# Designing a nanobody against an Actinomycetota ATPase

The target, an ATPase from Actinomycetota or one domain of it: MRVTSLFLADHAQAVNGKLYVTGGAWDTINARAFPVTHPHLSVCLALEVGWEDHNREVRVEVKLLDADGRSLLPGPVGGVTTARRGPDAEPGDTTPLLLVFNLLGLRFDRPGDNTVSVEIDGVPSGHVRLKVRQRGAHPQPPAP

The starting nanobody: EVQLVESGGGLVQAGGSLRLSCVASGITLRRFQNAWYRQPPGNERDWVATILATRTYYADSVKGRFTVSRDNAKNTLYLQMNSLEPEDTATYYCWDNQLNIWGQGTLVTVSS

Folding the sequences together gives this model.
């Protein structure tokens, strides 16, 4: 099975085979001062479940790494779920598996480029950038 | 209606033990992440412990003293707290990652 979508959102839920997303697909947090705590974001993930993946256990882990490869998460984020075919699936069909992982209380001590990384069964399977920028801290105009 | 309800908090002397419970209704606790957080008076909410399927993870400050567990038949998350210290004084919350929902909290006070 493979990752078909990976993006960040202000909030999301996976309900009845659909993602419900508020404020999706951004990649930048702007802050006036540091350190800053970002209270919450959702990591939205869609996997393609093939016919042969039915009843497979899938372990998903989400990491948030700074530019030096250090974790910014206070504790691990992830889950174990069972991949299911859709109720009407036929051989050769695929079905999405939709997952949301919430990241809470993210502390950033400085601006920088960070990476949200997803591992499936211990294998790196996708990533998105999470940029943190200082904005609006001074009266002077921003650089071009 | 989806709810998480914590109980088991109270006043305890340093060195004592408490067991917190979090009963879920309207959702089934699953092999996805459930966690305990705590908010000390006047401070931000801090991570305490996480359960992912059968694996457990702890903040360094509680490692070896606290144990998180889940009873799927009772739809209940537990936190066993031993060797309590005054620094453990906080409101304790359970959290479900699937829906990003919190309980109302249960206060734990550890006196010297």
């Amino acid at each position: 099975m493979r990752v078909t979508s990976l993006f960040l959102a202000d909030h999301a839920q996976a309900v009845n085979g659909k993602l419900y997303v508020t404020g999706g697909a951004w990649d930048t947090i702007n802050a006036r001062a540091f350190p800053v705590t970002h209270p919450h974001l959702s990591v939205c993930l869609a996997l393609e479940v093939g016919w042969e993946d039915h009843n497979r256990e899938v372990r998903v882990e989400v990491k948030l790494l700074d530019a030096d490869g250090r974790s910014l998460l206070p504790g691990p984020v992830g889950g174990v779920t069972t991949a299911r075919r859709g109720p009407d699936a036929e051989p050769g069909d695929t079905t999405p598996l939709l997952l949301v992982f919430n990241l809470l209380g993210l502390r950033f001590d400085r601006p920088g480029d960070n990476t949200v990384s997803v591992e499936i069964d211990g294998v790196p399977s996708g990533h998105v950038r999470l940029k943190v920028r200082q904005r609006g801290a001074h009266p002077q105009p921003p650089a071009p | 209606e989806v709810q998480l309800v914590e109980s088991g908090g109270g006043l305890v002397q340093a060195g004592g033990s408490l067991r917190l419970s979090c009963v879920a209704s309207g959702i089934t606790l699953r092999r996805f992440q459930n966690a305990w957080y705590r908010q000390p008076p006047g401070n931000e909410r801090d991570w305490v412990a996480t359960i992912l399927a059968t694996r457990t993870y702890y903040a360094d400050s509680v490692k070896g003293r606290f144990t998180v567990s889940r009873d799927n038949a009772k739809n209940t998350l537990y936190l066993q707290m031993n060797s309590l210290e005054p620094e453990d004084t906080a409101t304790y919350y359970c959290w479900d990652n699937q829906l990003n929902i919190w309980g109302q909290g249960t206060l734990v006070t550890v006196s010297s």

The site comprised target strands around Arg59 to Glu61, Gly78 to Val80 and Leu99 to Leu104, along with His40 and the loop from Pro74 to Val77. The binder's CDR1 and CDR2 loops initially lay mostly along target residues 76 to 82, CDR3 met Asn102, Leu104 and His40, and framework aromatics rested against Leu104 and the Pro74 loop.

Numbering is sequential along each chain, and all mutations were in the binder. Every structure and binding outcome here came from computational prediction, not measurement.

Round 1. Arg31Leu in CDR1 with Leu99Glu in CDR3 was predicted to impair binding. Binder Arg31 had leaned on target Val80 and hydrogen-bonded to Thr82, whereas leucine made a backbone hydrogen bond with Val80. At binder position 99, glutamate lost a faint contact with target Gln13. Neither mutation could be blamed alone, and the starting sequence remained the working design.

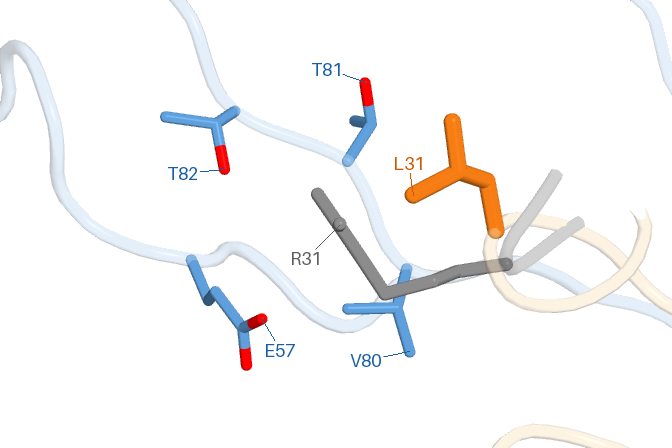
Arg31Leu, with the old side chain in gray, the new in orange, and target Glu57, Val80, Thr81 and Thr82 in blue. Here and below, any dashes link polar atoms that lie close in one sampled model; some don't hold up in repeat predictions, and the text doesn't count them.

Round 2. Arg31Asn with Leu99Lys ranked about level with the working design. Asparagine also traded the arginine's contacts for a backbone bond to target Val80, while lysine only grazed target Gln13, Ala14 and Val15. Binder Gln33 gained contact with target Val77, and binder Phe32 lost target Thr81. These changes may have balanced out, and neither mutation was kept.

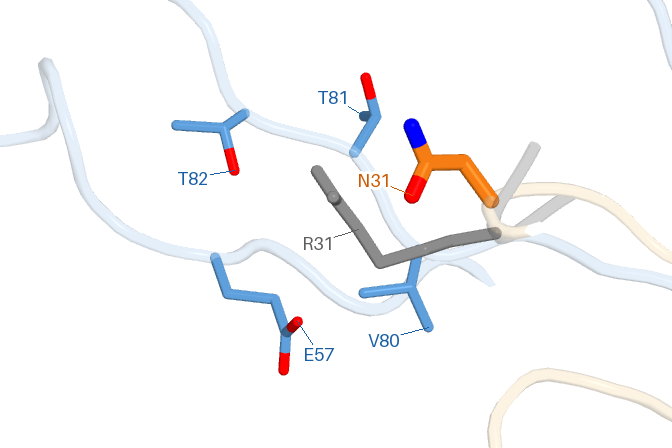
Arg31Asn beside target Glu57, Val80, Thr81 and Thr82.

Round 3. Arg31Tyr alone left predicted binding essentially unchanged and was not retained. The backbone bond to target Val80 again replaced the arginine's contacts, while binder Phe32 and Trp95 lost touch with target Thr81 and Asn102, respectively. The arginine's charge and its bond to target Thr82 therefore seemed dispensable.

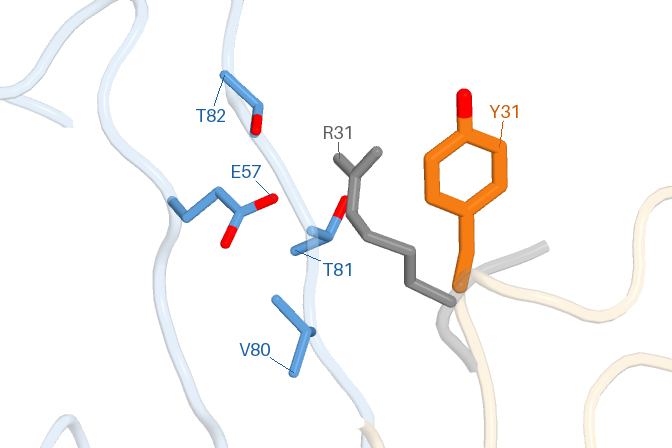
Arg31Tyr near target Glu57, Val80, Thr81 and Thr82.

Round 4. Arg31Tyr with Arg55Lys in CDR2 gave a comparable predicted binder. Tyrosine behaved as before, and binder Gln33 picked up target Val77. Binder Arg55 had sat near the similarly charged target Arg59, whereas lysine found no lasting partner. Removing that close approach brought no evident benefit, so the working design stood.

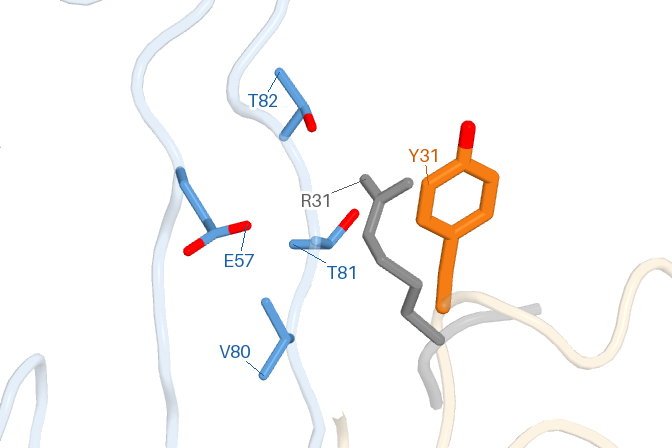
Arg31Tyr, one of the paired mutations, with target Glu57 and Val80 to Thr82.

Round 5. Leu52Arg with Arg55Gly, both in CDR2, ranked far lower and was discarded. Binder Leu52 had rested against target Gly78, but the mutant could not be placed reliably, leaving its contacts unknown. An arginine at 52 may have been repelled by target Arg59, and glycine may have loosened the binder's loop.

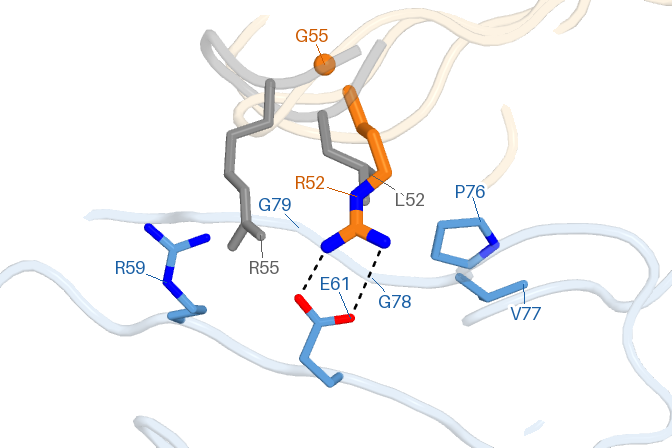
Leu52Arg and Arg55Gly with target Arg59, Glu61 and Pro76 to Gly79.

Round 6. Tyr57Ile in CDR2 with Asn97His in CDR3 was expected to give a much weaker binder. The tyrosine had covered target Pro76, and the asparagine had held target Asn102 through backbone and side-chain hydrogen bonds. No dependable binding arrangement emerged. Histidine possibly fitted that polar network poorly, though its effect was not isolated. Both mutations were dropped.

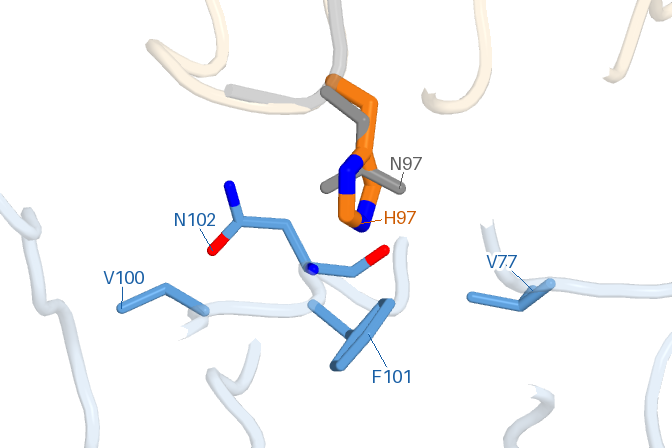
Asn97His beside target Val77, Val100, Phe101 and Asn102.

Round 7. Arg31Leu with Tyr57Gly was predicted to improve binding, and both entered the working design. Leucine made the backbone bond to target Val80. Glycine kept only a trace of the tyrosine's contact with target Pro76, but binder Thr50 and Arg55 now met that proline. Arg55 also exchanged its proximity to target Arg59 for a salt bridge with target Glu61. Removing the bulky ring plausibly let CDR2 settle more favorably.

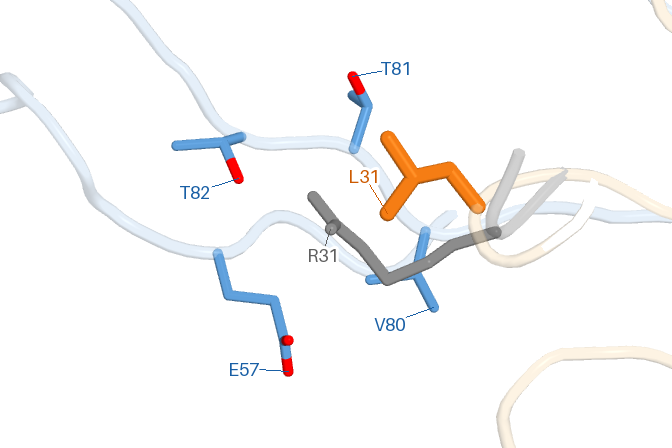
Arg31Leu alongside target Glu57, Val80, Thr81 and Thr82.

Round 8. Leu52Ala with Gly57Ser produced a poorer predicted binder and was set aside. Binder Leu52 had by now spanned target Pro76, Val77 and Gly78, but alanine reached only Pro76. Serine added a hydrogen bond to the backbone of target Pro74, while binder Asn97 lost a bond to target Asn102. The new bond apparently could not offset these losses.

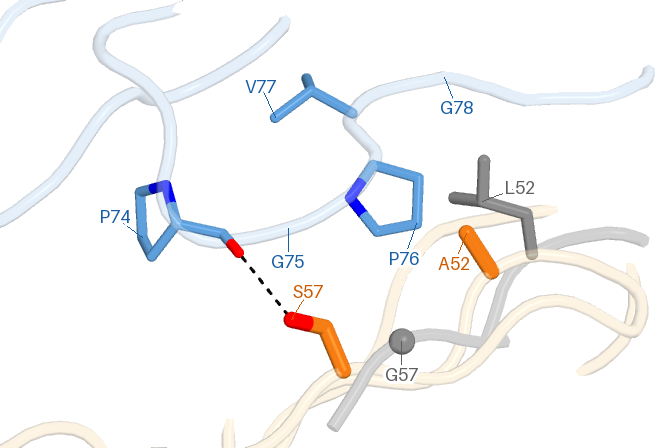
Leu52Ala and Gly57Ser along target Pro74 to Gly78.

Round 9. Leu52Trp alone ranked higher and was carried forward. Where leucine had touched target Pro76 to Gly78, tryptophan spread across Arg59, Val60, Glu61, Gly78 and Gly79 and hydrogen-bonded to the Gly78 backbone. Glycines leave a strand's backbone exposed, which probably suited a broad, flat ring able to donate a hydrogen bond.

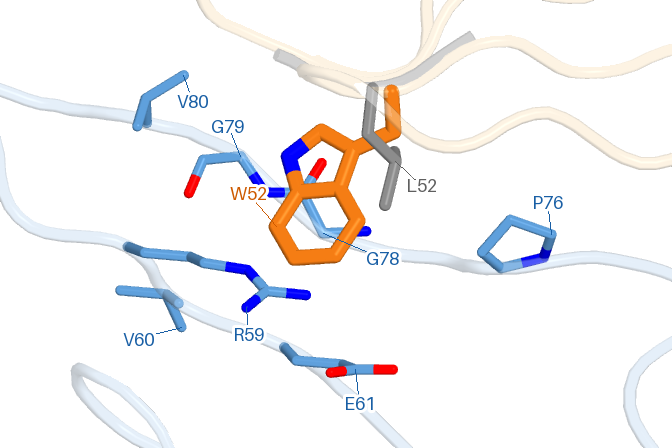
Leu52Trp with target Arg59 to Glu61, Pro76 and Gly78 to Val80.

Round 10. With Arg30Thr in CDR1 and Thr56Asp in CDR2, the nanobody was expected to be a weaker binder. Binder Arg30 had formed a salt bridge with target Glu57, whereas threonine had no stable contact. Binder position 56 merely brushed target Pro76 either way. Binder Ala53 gained target Val80, but Leu31 lost its backbone bond to that valine, and binder Gln33 and Thr50 lost interactions with target Pro76. This wider disturbance may explain the result, and the pair was not kept.

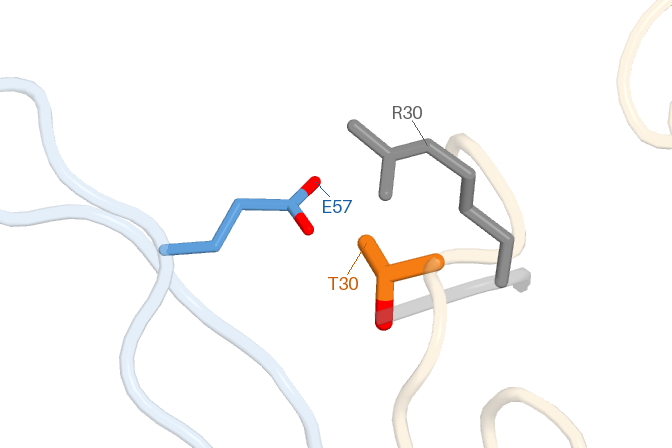
Arg30Thr and target Glu57.

Round 11. Arg30Ser with Ala53Leu in CDR2 made a better predicted binder, which became the working design. Serine likewise gave up the salt bridge to target Glu57, so that bridge was evidently not essential. Alanine had lacked a consistent partner, but leucine reached target Arg59 and Val80, and binder Trp52 added target Pro76. The extra nonpolar contact was a plausible source of the gain, although leucine was not tested alone.

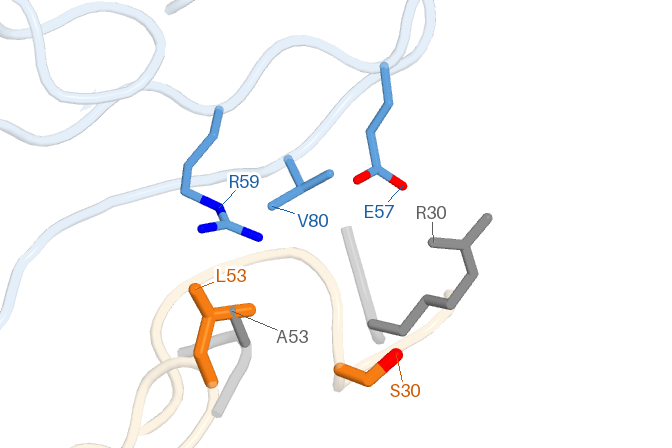
Ala53Leu and Arg30Ser with target Glu57, Arg59 and Val80.

Round 12. Gln33Ile in CDR1 with Gly57Tyr was predicted to impair binding severely. Binder Gln33 had touched target Val77 and hydrogen-bonded to the backbones of Pro76 and Gly78, while binder Gly57 had skimmed target Pro74 and Pro76. The mutant's placement was too uncertain to assign contacts. Isoleucine's side chain cannot form hydrogen bonds, and the restored tyrosine may have crowded CDR2. Neither was adopted.

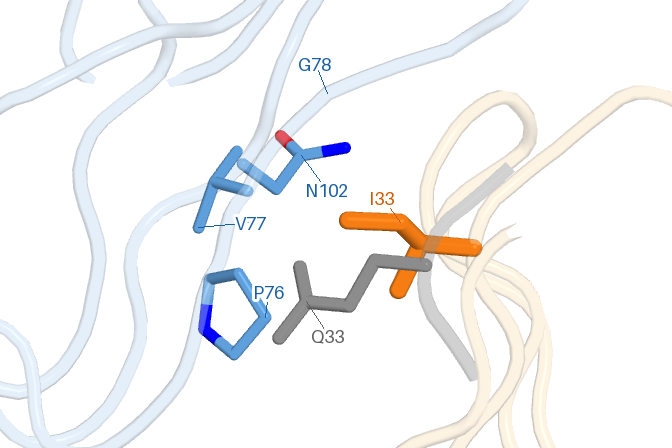
Gln33Ile near target Pro76, Val77, Gly78 and Asn102.

Round 13. Arg55Tyr with Asn97Val ranked much lower and was rejected. Tyrosine stayed against target Pro76 but lost the salt bridge to Glu61. Valine kept target Phe101 and still bonded through its backbone to Asn102, but offered no polar side chain. The nanobody shifted, separating its Thr50 from target Pro76 and its Asn100 from target Asn102. Lost polar interactions at either position could have been responsible.

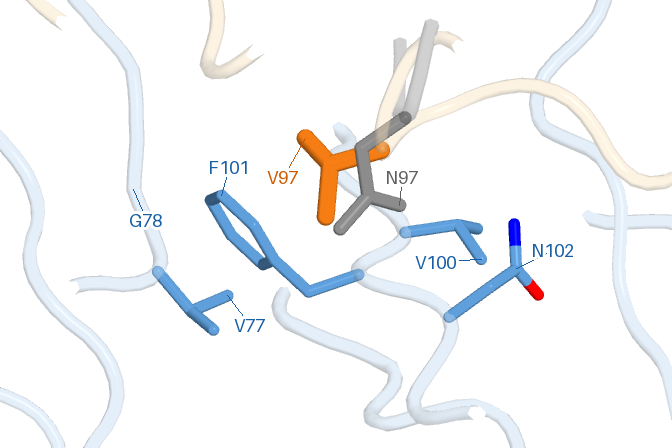
Asn97Val with target Val77, Gly78 and Val100 to Asn102.

Round 14. Phe32Tyr in CDR1 with Arg55Tyr gave a far poorer predicted binder, so the working design stayed unchanged. The ring at binder position 32 kept target Gly79 and Phe101 but lost target Leu99, while binder Trp47 gained target Gly75. The salt bridge to target Glu61 vanished again. Its loss in both Arg55Tyr variants suggested that it mattered, although the accompanying mutations may also have contributed.

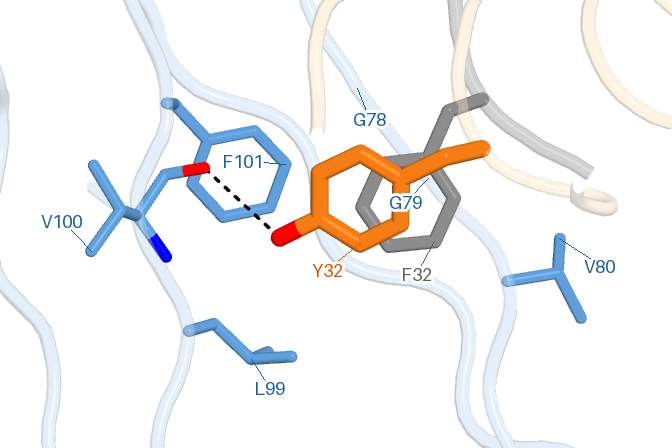
Phe32Tyr among target Gly78 to Val80 and Leu99 to Phe101.

Round 15. Thr28Asp with Phe32Trp, both in CDR1, was expected to yield a stronger binder, and both joined the working design. Tryptophan preserved the phenylalanine's contacts with target Gly79, Leu99 and Phe101 and added a hydrogen bond to the Val80 backbone. Binder position 28 had no persistent contact before or after, making tryptophan the likelier, though unproven, contributor.

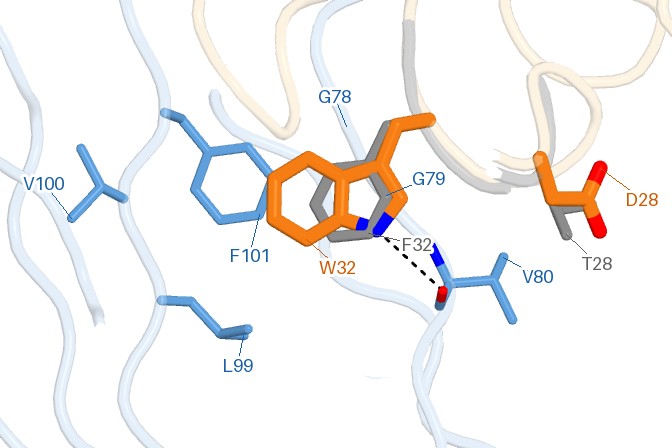
Phe32Trp and Thr28Asp with target Gly78 to Val80 and Leu99 to Phe101.

Round 16. Leu31Tyr made no appreciable difference to predicted binding, and leucine was retained. Both residues lay against target Val80 and formed the same backbone hydrogen bond with it. Because that bond uses no side-chain atoms, it may explain this position's tolerance.

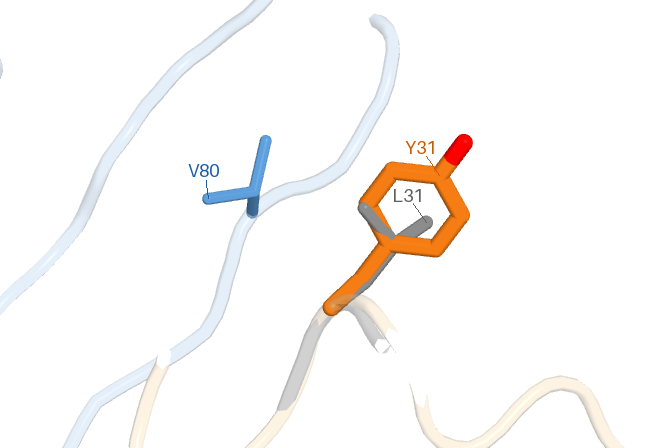
Leu31Tyr beside target Val80.

The best design came from round 15 and ranked far higher than the start. It carried Thr28Asp, Arg30Ser, Arg31Leu, Phe32Trp, Leu52Trp, Ala53Leu and Tyr57Gly, and its interface was modelled with confidence.

Its sequence: EVQLVESGGGLVQAGGSLRLSCVASGIDLSLWQNAWYRQPPGNERDWVATIWLTRTGYADSVKGRFTVSRDNAKNTLYLQMNSLEPEDTATYYCWDNQLNIWGQGTLVTVSS

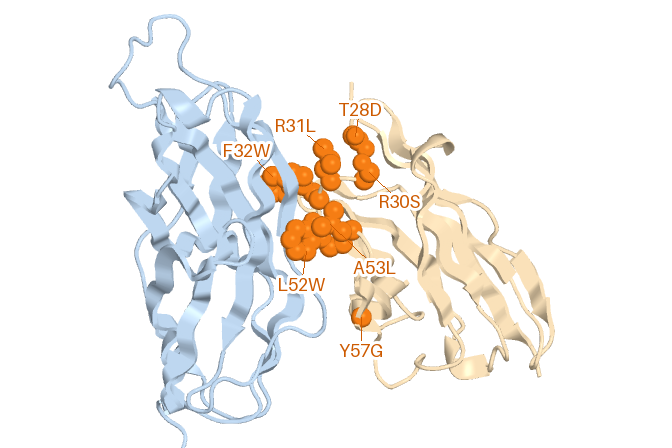
The whole final complex, with the target in pale blue, the binder in pale orange and side chains that differ from the start as orange spheres.

For this target, the predictions favored large rings that covered the strand from Gly78 to Val80 and hydrogen-bonded to its backbone. Tryptophan at binder position 52 had the clearest support, and tryptophan at 32 played a similar role beside target Leu99 and Phe101. Paired mutations also pointed to leucine at binder position 53 against target Arg59 and Val80, glycine at 57 beside target Pro76, and arginine at 55 to pair with target Glu61, despite the nearby Arg59.

The favored interface kept polar residues in binder Gln33, along target Val77 and Gly78, and in binder Asn97 and Asn100, around target Asn102 and His40. Binder Tyr37, Trp95 and Trp102 covered target Leu104, and binder Trp47 met target Pro74, though these aromatics were never varied. Binder position 31 accepted several side chains, and position 30 did not require arginine.

The predictions disfavored designs with alanine or arginine at binder position 52, tyrosine at 32, tyrosine or glycine at 55, renewed bulk at 57, acidic residues at 56 or 99, or replacements for Gln33 or Asn97. Each of those warnings came from paired mutations, so none established a single residue as the cause.